# Nanobody mutations against a GNAT family protein from Paenibacillaceae

Target, a GNAT family protein or one domain of it: MLGQGYGREALSLLQKFAFETLNLNRLELEVYDFNERGRRCYASCGFKEEGRLRQKMFKNGKYCDVIVMSVLAEEYRANQK

Starting nanobody, numbered sequentially along the chain: QVQLQESGGGSVQAGGSLKLSCAASGRTFSIYLMGWFRQAPGQDREFVATIDRDGKTYYADSVKGRFTISRDNAKNTGYLQMNSLKPEDTAVYYCAALTSGGDGSNYLRLYWGQGTQVTVSS

Backbone model:
């Protein structure tokens, strides 16, 4: 596939809802370690990797890690301008 | 871990209707927001609708009056009723959920479904 499954505009709208409408401090997600396109897409939207859960998932005949990424309200607001 | 499972996609002629479902399973505490996004070939993912846990809804202008989002909090399931479908509505529809992290924390975790295809023929 082309690696466009998440959409930068969609992620921006969800961040806006979390931080502006709900006034929460942090938004996080998990992504499989082998999903490099997803990890890059999230990073381009301001998510930062903050943890790796070793061998948490069994996929395609082997164990893989789960990457935890997050963005903080302070970071979101700084990126708005 | 929360997994989102979409269902209800398919093919329909213009003017027809479809109802999408998104069931959340796994260990969940509270779902603050459920939403639907869509992606047509060669395009970026587009916002369609969201509903918060109090029932407030938001819709993209392109679907207002035709689509209705709802949720059943007891079943952790969201729904998108799509009426008066147009060929322009053809896309993969993705469910999204913002869930609590538990323990009274002030953070949310984002989950995406795998997507369900909706095809509207003229």
């Amino acid at each position: 596939m082309l690696g466009q499954g998440y959409g930068r505009e969609a992620l921006s709208l969800l961040q806006k809802f979390a931080f502006e409408t709900l006034n929460l401090n942090r938004l996080e997600l998990e992504v499989y370690d082998f999903n490099e396109r997803g990890r890059r897409c999230y990073a381009s939207c301001g998510f930062k990797e903050e943890g790796r859960l070793r061998q948490k998932m069994f996929k395609n005949g082997k164990y893989c890690d789960v990457i935890v990424m997050s963005v903080l309200a302070e970071e979101y607001r700084a990126n708005q301008k | 871990q929360v997994q989102l499972q979409e269902s209800g996609g398919g093919s329909v002629q213009a003017g027809g209707s479809l109802k999408l479902s998104c069931a959340a399973s796994g260990r969940t505490f509270s779902i603050y927001l459920m939403g639907w996004f869509r992606q047509a070939p060669g395009q970026d993912r587009e916002f369609v609708a969201t509903i918060d846990r109090d029932g407030k809804t938001y819709y993209a202008d392109s679907v207002k009056g035709r689509f209705t989002i709802s949720r059943d909090n007891a079943k952790n399931t969201g729904y998108l009723q799509m009426n008066s479908l147009k060929p322009e509505d053809t896309a993969v529809y993705y469910c999204a959920a913002l869930t609590s992290g538990g323990d009274g924390s002030n953070y949310l975790r984002l989950y995406w479904g795998q997507g369900t295809q909706v095809t509207v023929s003229s």

All structures and changes in binding described here are computed predictions, and none is confirmed by measurement.

## Ala96 to Phe

Ala96, at the base of the binder's CDR3, makes no steady contact with the target. Relative to the starting design, Phe is predicted to disfavor complex formation. The ring reaches helical target Leu14 and binder Arg109 gains packing against target Glu30, but binder Trp112 loses target Tyr6. The added bulk may crowd an already filled patch, so Ala stays.

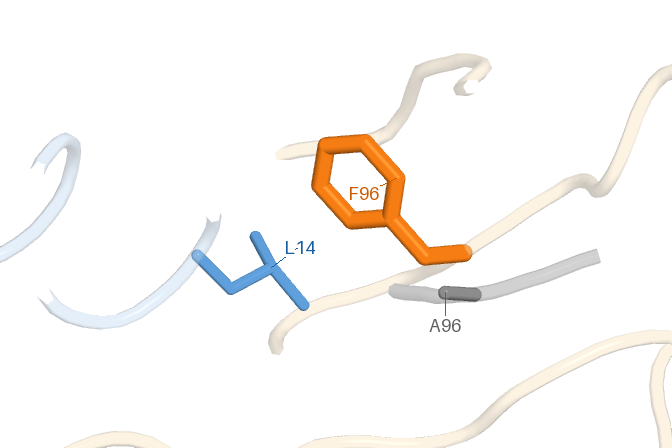
Ala96 to Phe beside target Leu14, with the old side chain gray, the new one orange and target residues blue. Each close-up shows one of several predicted models, with close polar atoms joined by dashes; some don't hold up in repeat predictions, and the text doesn't count them.

## Arg109 to Met

Arg109 in CDR3 lies against target strand residue Glu28 and forms salt bridges with it and Glu30. The modelled complex with Met is likely no tighter or looser than before. Met keeps the Glu28 packing, and binder Asp44 gains a hydrogen bond to the target's Gly7 backbone. The lost salt bridges may be worth little, as is common near solvent. The mutation is not kept.

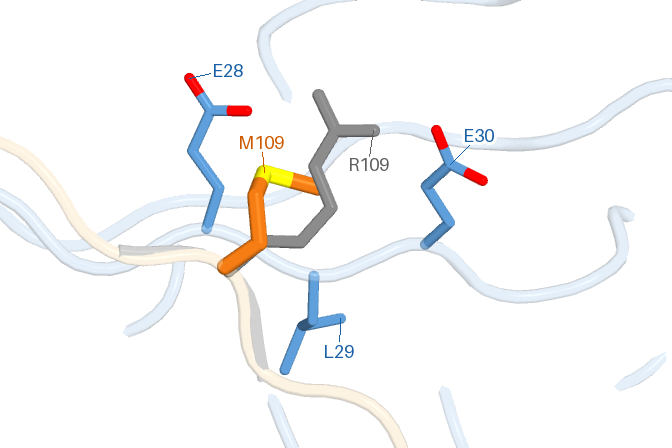
Arg109 to Met, with target Glu28, Leu29 and Glu30.

## Asn106 to Asp and Arg109 to His

Asn106 in CDR3 rests on target Asn25 and shares a backbone hydrogen bond with it, while Arg109 pairs with the two target glutamates. The predicted consequence of these mutations is strengthened binding, making this the best design so far.

Asp106 adds a backbone bond to target Arg26. His109 gives up the salt bridges but lies across target Glu28, Leu29 and Glu30, and binder Trp112 loses target Tyr6. A closer fit along the strand may explain the gain, though this mutant cannot divide the credit.

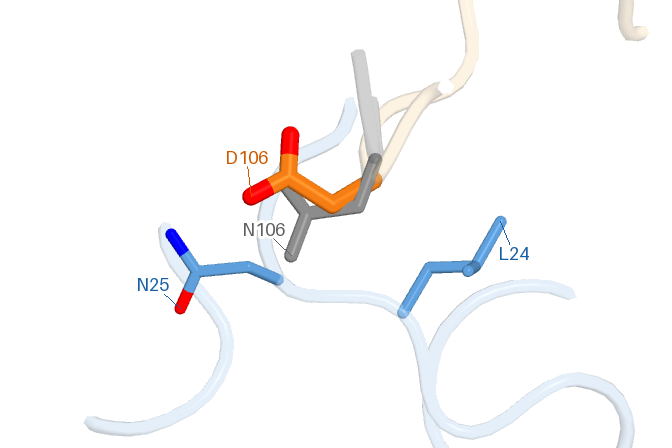
Asn106 to Asp, with target Leu24 and Asn25.

## Tyr32 to Leu and His109 to Gln

Tyr32 in CDR1 sits against target Leu22, and His109 spans target Glu28 to Glu30. This mutant is predicted to bind far less strongly and is set aside. Leu32 only grazes target Leu22 and Leu24, while Gln109 retains just Glu28, with a hydrogen bond. Binder Asp52 and Leu98 both come off target Phe17. Contact thins on helix and strand alike, and either mutation could be responsible.

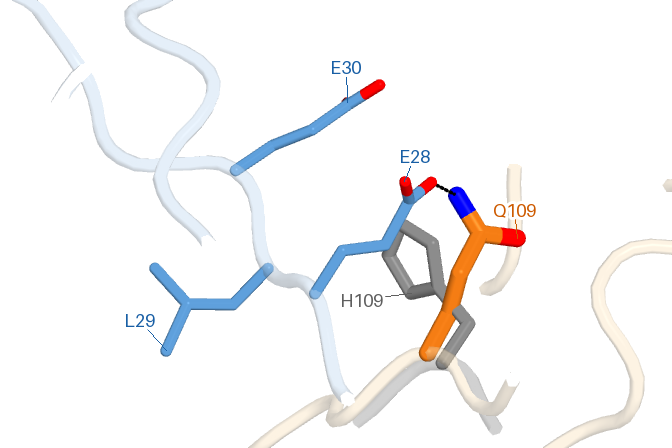
His109 to Gln, with target Glu28, Leu29 and Glu30.

## Ser105 to Ile and Leu110 to Trp

In CDR3, Ser105 brushes target Leu24, while Leu110 contacts target Leu14 and Leu29 and bonds to Glu28 backbone to backbone. Next to the best design so far, this mutant is expected to bind much worse, and no reliable bound arrangement emerges. Trp may be too large for the space between helix and strand, although Ile105 could also contribute.

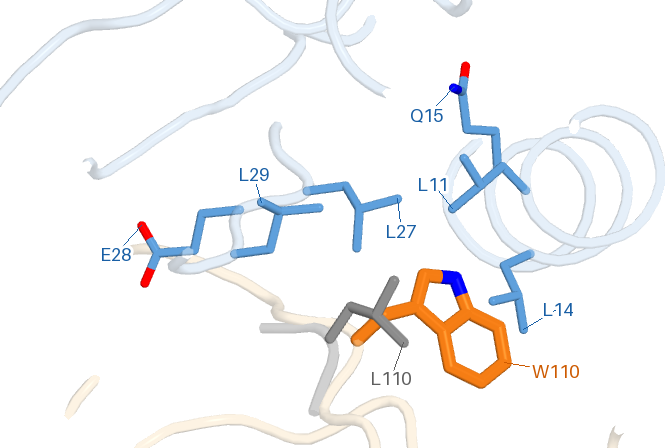
Leu110 to Trp, overlaid on the earlier design's pose, with target Leu11, Leu14, Leu27 and Leu29.

## Asp52 to Gln

Asp52 in CDR2 leans on the ring of target Phe17. With Gln here, predicted binding appears diminished, so Asp stays. Gln still touches Phe17, but binder Asp106 loses its backbone bond to target Arg26. The longer side chain may shift the binder slightly, though the local contacts do not explain the result.

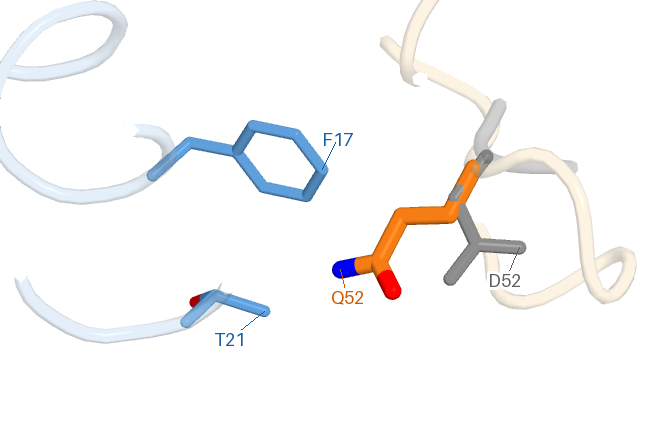
Asp52 to Gln, with target Phe17 and Thr21.

## Tyr107 to Asp

Tyr107 in CDR3 lies over target strand residues Arg26 and Glu28. Relative to the best design so far, Asp seems to strongly disfavor complex formation in the prediction, which cannot place the binder with confidence. Asp probably fails to replace the ring's broad cover of these long side chains, and its charge may repel Glu28.

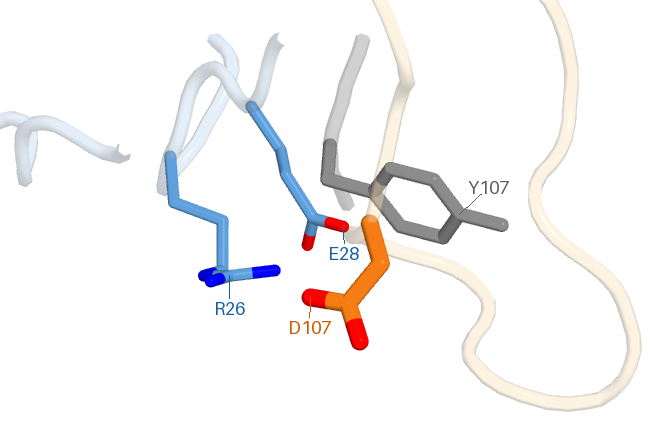
Tyr107 to Asp, with target Arg26 and Glu28.

## Thr50 to Leu

Thr50 in CDR2 makes only glancing contact with helical target Leu13. The modelled complex with Leu is likely about as tight as with the best design so far. Leu50 now rests against Leu13, and binder Tyr58 gains target Phe17 while binder Leu98 loses it. These changes may cancel out, and Thr is retained.

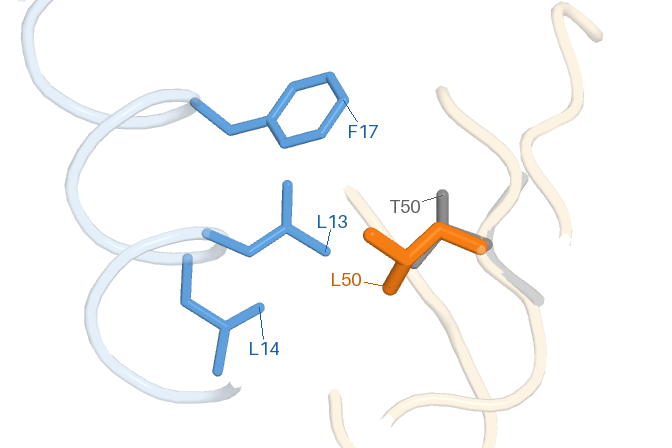
Thr50 to Leu, with target Leu13, Leu14 and Phe17.

## Leu33 to Ala and Asp106 to Ser

Leu33 in CDR1 contacts target Phe17, and Asp106 makes backbone bonds to target Asn25 and Arg26. The predicted consequence is greatly weakened binding, with no dependable model of the complex. Ala would strip hydrophobic cover from Phe17, and Ser might alter how CDR3 meets the strand, but their effects cannot be separated here.

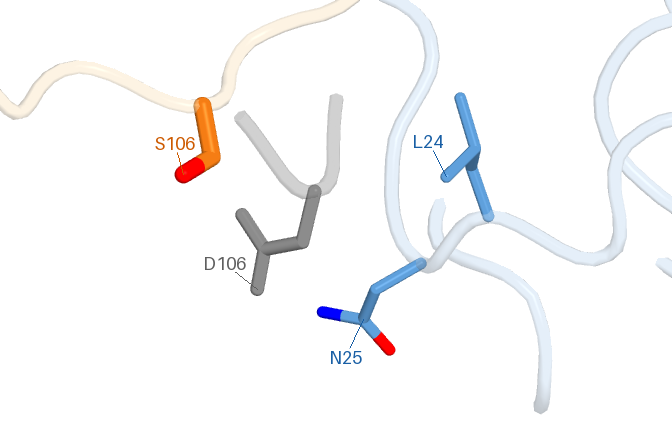
Asp106 to Ser, overlaid on the earlier design's pose, with target Leu24 and Asn25.

## Leu33 to Ile and Leu98 to Ile

Both binder leucines touch target Phe17, and Leu98 in CDR3 also reaches target Leu14. The double mutant is predicted to bind far less strongly, and its placement is uncertain. Ile is just as hydrophobic but branches nearer the backbone, which suggests that shape matters at one or both positions.

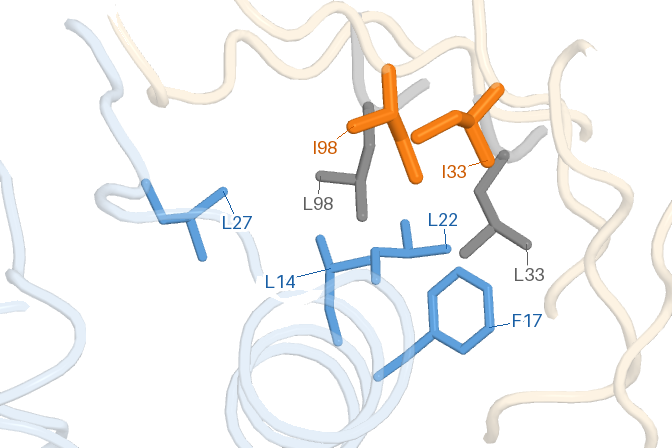
Leu98 to Ile and Leu33 to Ile, with target Leu14, Phe17, Leu22 and Leu27.

## Tyr32 to Asn

Tyr32 contacts target Leu22, just past the helix carrying Phe17. Next to the best design so far, the Asn mutant is expected to bind better, and it is carried forward. Asn keeps the Leu22 contact, so a ring appears unnecessary. A polar side chain may suit this spot, but no new contact accounts for the gain.

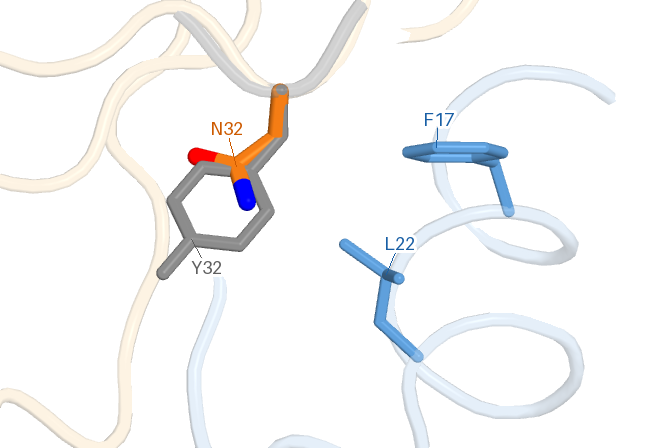
Tyr32 to Asn, with target Phe17 and Leu22.

## Leu33 to Ile and Asp106 to Gln

Leu33 covers target Phe17, while Asp106 rests on target Asn25 and bonds to the backbone there and at Arg26. With both mutations present, predicted binding appears sharply diminished. Ile33 still touches Phe17, but binder Asp52 and Leu98 lose it. Gln106 keeps the backbone bonds without the Asn25 packing. Ile33 now features in two poor mutants, which makes it suspect without isolating it.

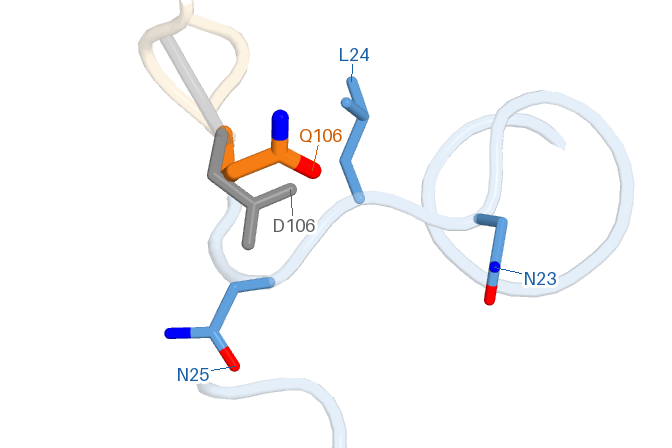
Asp106 to Gln, with target Asn23, Leu24 and Asn25.

## Leu110 to Lys

Leu110 sits between target Leu14 and Leu29, its backbone paired with target Glu28. Relative to the best design so far, Lys is predicted to strongly disfavor complex formation, and no trustworthy complex emerges. Burying a charge among leucines is probably costly. Together with the Trp mutant, this suggests a site that needs moderate size as well as hydrophobicity.

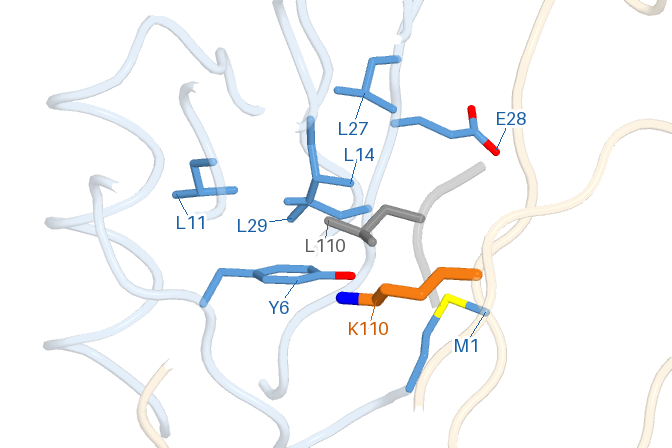
Leu110 to Lys, with target Tyr6, Leu11, Leu14, Leu27 and Leu29.

## Leu33 to Asn

This mutation changes only Leu33, the CDR1 contact with target Phe17. The complex is predicted to be much looser than with the best design so far, and its geometry is unresolved. Asn is close to Leu in size and branching, so its polarity is the likely problem. Position 33 matters on its own, consistent with the poor mutants containing Ala or Ile here.

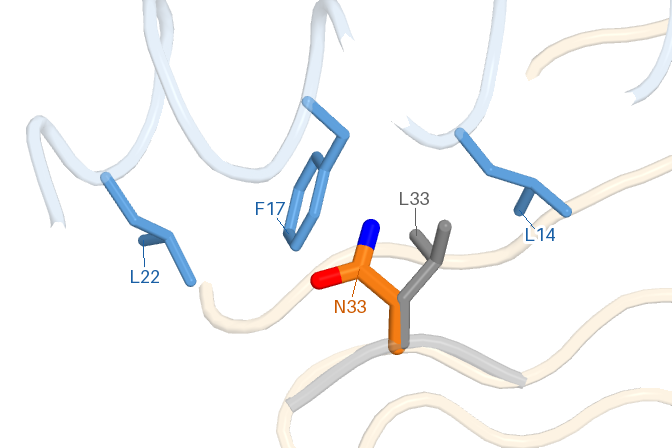
Leu33 to Asn, overlaid on the earlier design's pose, with target Leu14, Phe17 and Leu22.

## Thr50 to His and Leu98 to Glu

Thr50 skims target Leu13, and Leu98 meets target Leu14 and Phe17. The expected consequence is severely weakened binding, with no convincing bound model. Glu98 would press a charge against the hydrophobic helix face, a plausible cause, but the bulkier His50 may share the blame.

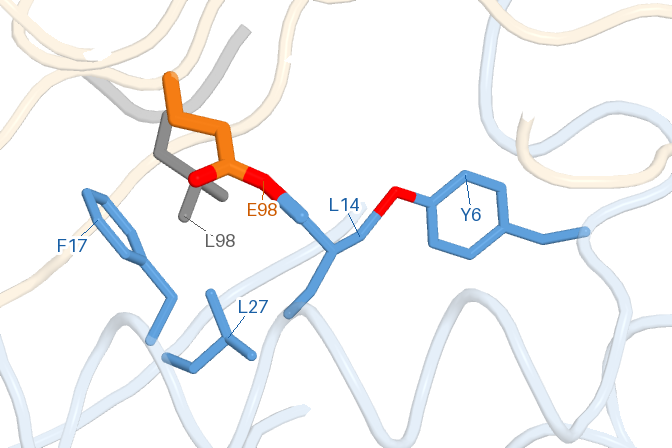
Leu98 to Glu, with target Tyr6, Leu14, Phe17 and Leu27.

## His109 to Arg

In the best design so far, His109 lies across target Glu28, Leu29 and Glu30 and hydrogen-bonds to Glu28. The mutant restoring Arg is predicted to bind less strongly, so His stays. Arg forms a salt bridge with Glu28 but loses the other two residues. This isolates a benefit of His, and suggests that its fit along the strand outweighs charge pairing.

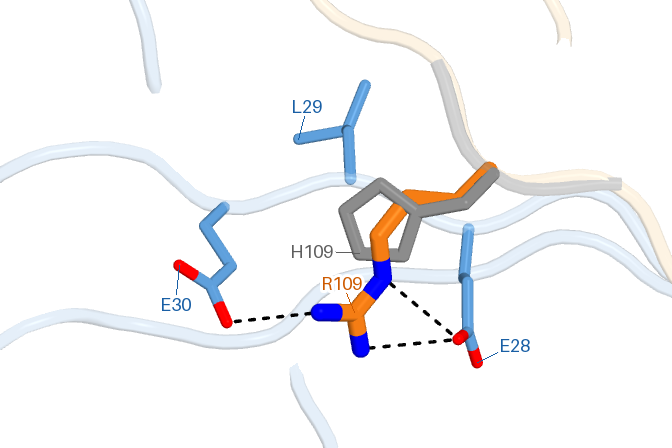
His109 to Arg, with target Glu28, Leu29 and Glu30.

## Asn32 to Glu and Leu108 to Val

Asn32 touches target Leu22. Leu108 in CDR3 contacts target Ala18 and Leu24 and makes backbone bonds to Arg26 and Glu28. Next to the best design so far, this mutant is expected to bind better, and both mutations are kept.

Glu32 retains Leu22, while Val108 trades Ala18 for target strand residue Leu27 and preserves the backbone bonds. Val favors an extended backbone and may steady the strand pairing, but neither mutation is tested alone.

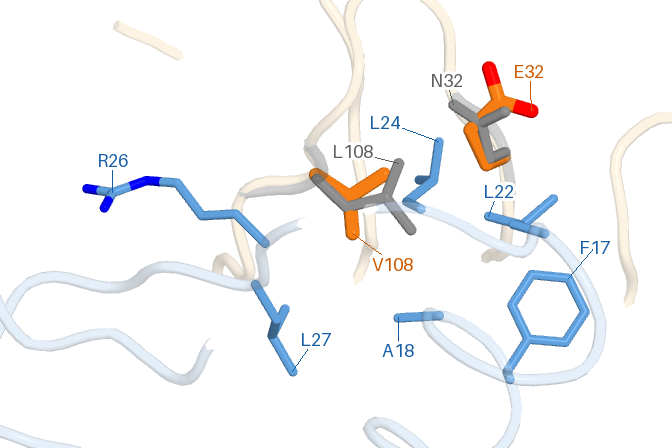
Leu108 to Val and Asn32 to Glu, with target Ala18, Leu22, Leu24 and Leu27.

## Val108 to Tyr and His109 to Leu

Val108 nestles against target Leu24 and Leu27, and His109 covers target Glu28 to Glu30. With these mutations, predicted binding appears greatly diminished, and the binder has no well-defined position. Tyr may overfill the space at 108, while Leu cannot make the His side chain's hydrogen bond. Their shares are unknown, and neither is kept.

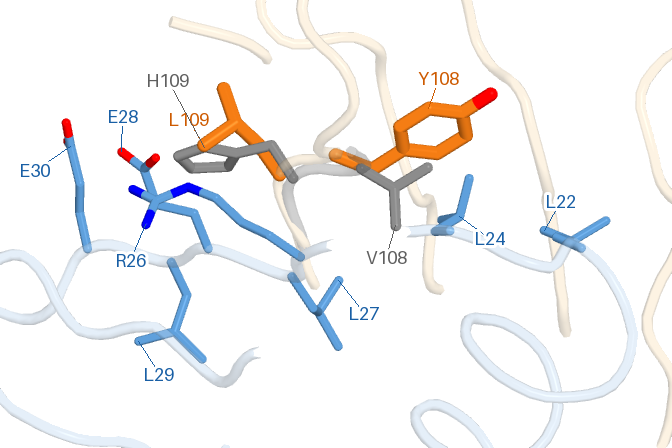
Val108 to Tyr and His109 to Leu, with target Leu24 and Arg26 through Glu30.

## What this target wants from a binder

The best design overall carries Glu32, Asp106, Val108 and His109. It is predicted to bind far better than the starting nanobody, with a confidently modelled interface.

Final sequence: QVQLQESGGGSVQAGGSLKLSCAASGRTFSIELMGWFRQAPGQDREFVATIDRDGKTYYADSVKGRFTISRDNAKNTGYLQMNSLKPEDTAVYYCAALTSGGDGSDYVHLYWGQGTQVTVSS

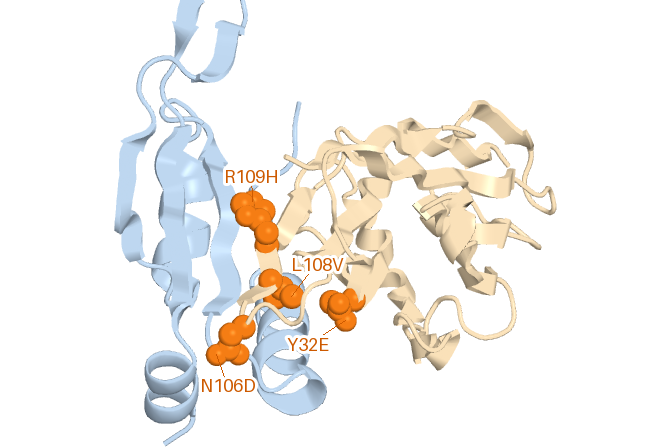
The whole final complex, with the target pale blue, the binder pale orange and side chains that differ from the start as orange spheres.

The predictions favor a CDR3 that pairs with the target's backbone from Asn25 to Glu28, through binder positions 106, 108 and 110. Along this stretch they favor the ring of Tyr107 over target Arg26 and Glu28, His109 across target Glu28 to Glu30, and a moderately sized hydrophobic Leu110 between target Leu14 and Leu29. Asp106 and Val108 belong to the favored combination, though each arrives with a second mutation.

On the target's helical face, the predictions favor Leu33 and the short Asp52 against Phe17, Leu98 against Leu14, and a small residue at 96. Binder position 32 accepts polar Asn or Glu beside target Leu22, and position 50 tolerates Thr or Leu. Framework residues Phe37, Arg45, Phe47 and Trp112 complete the cover of target Tyr6, Ala10, Leu13 and Leu14, but their preferences are untested.

The predictions argue against polarity at binder position 33, charge at 110, Asp at 107 and bulk at 96. With less certainty, because the evidence comes from paired mutations, they also discourage Ile at 33 or 98, charge at 98 and large rings at 108 or 110. An extra salt bridge or contact does not by itself bring a predicted gain on this surface.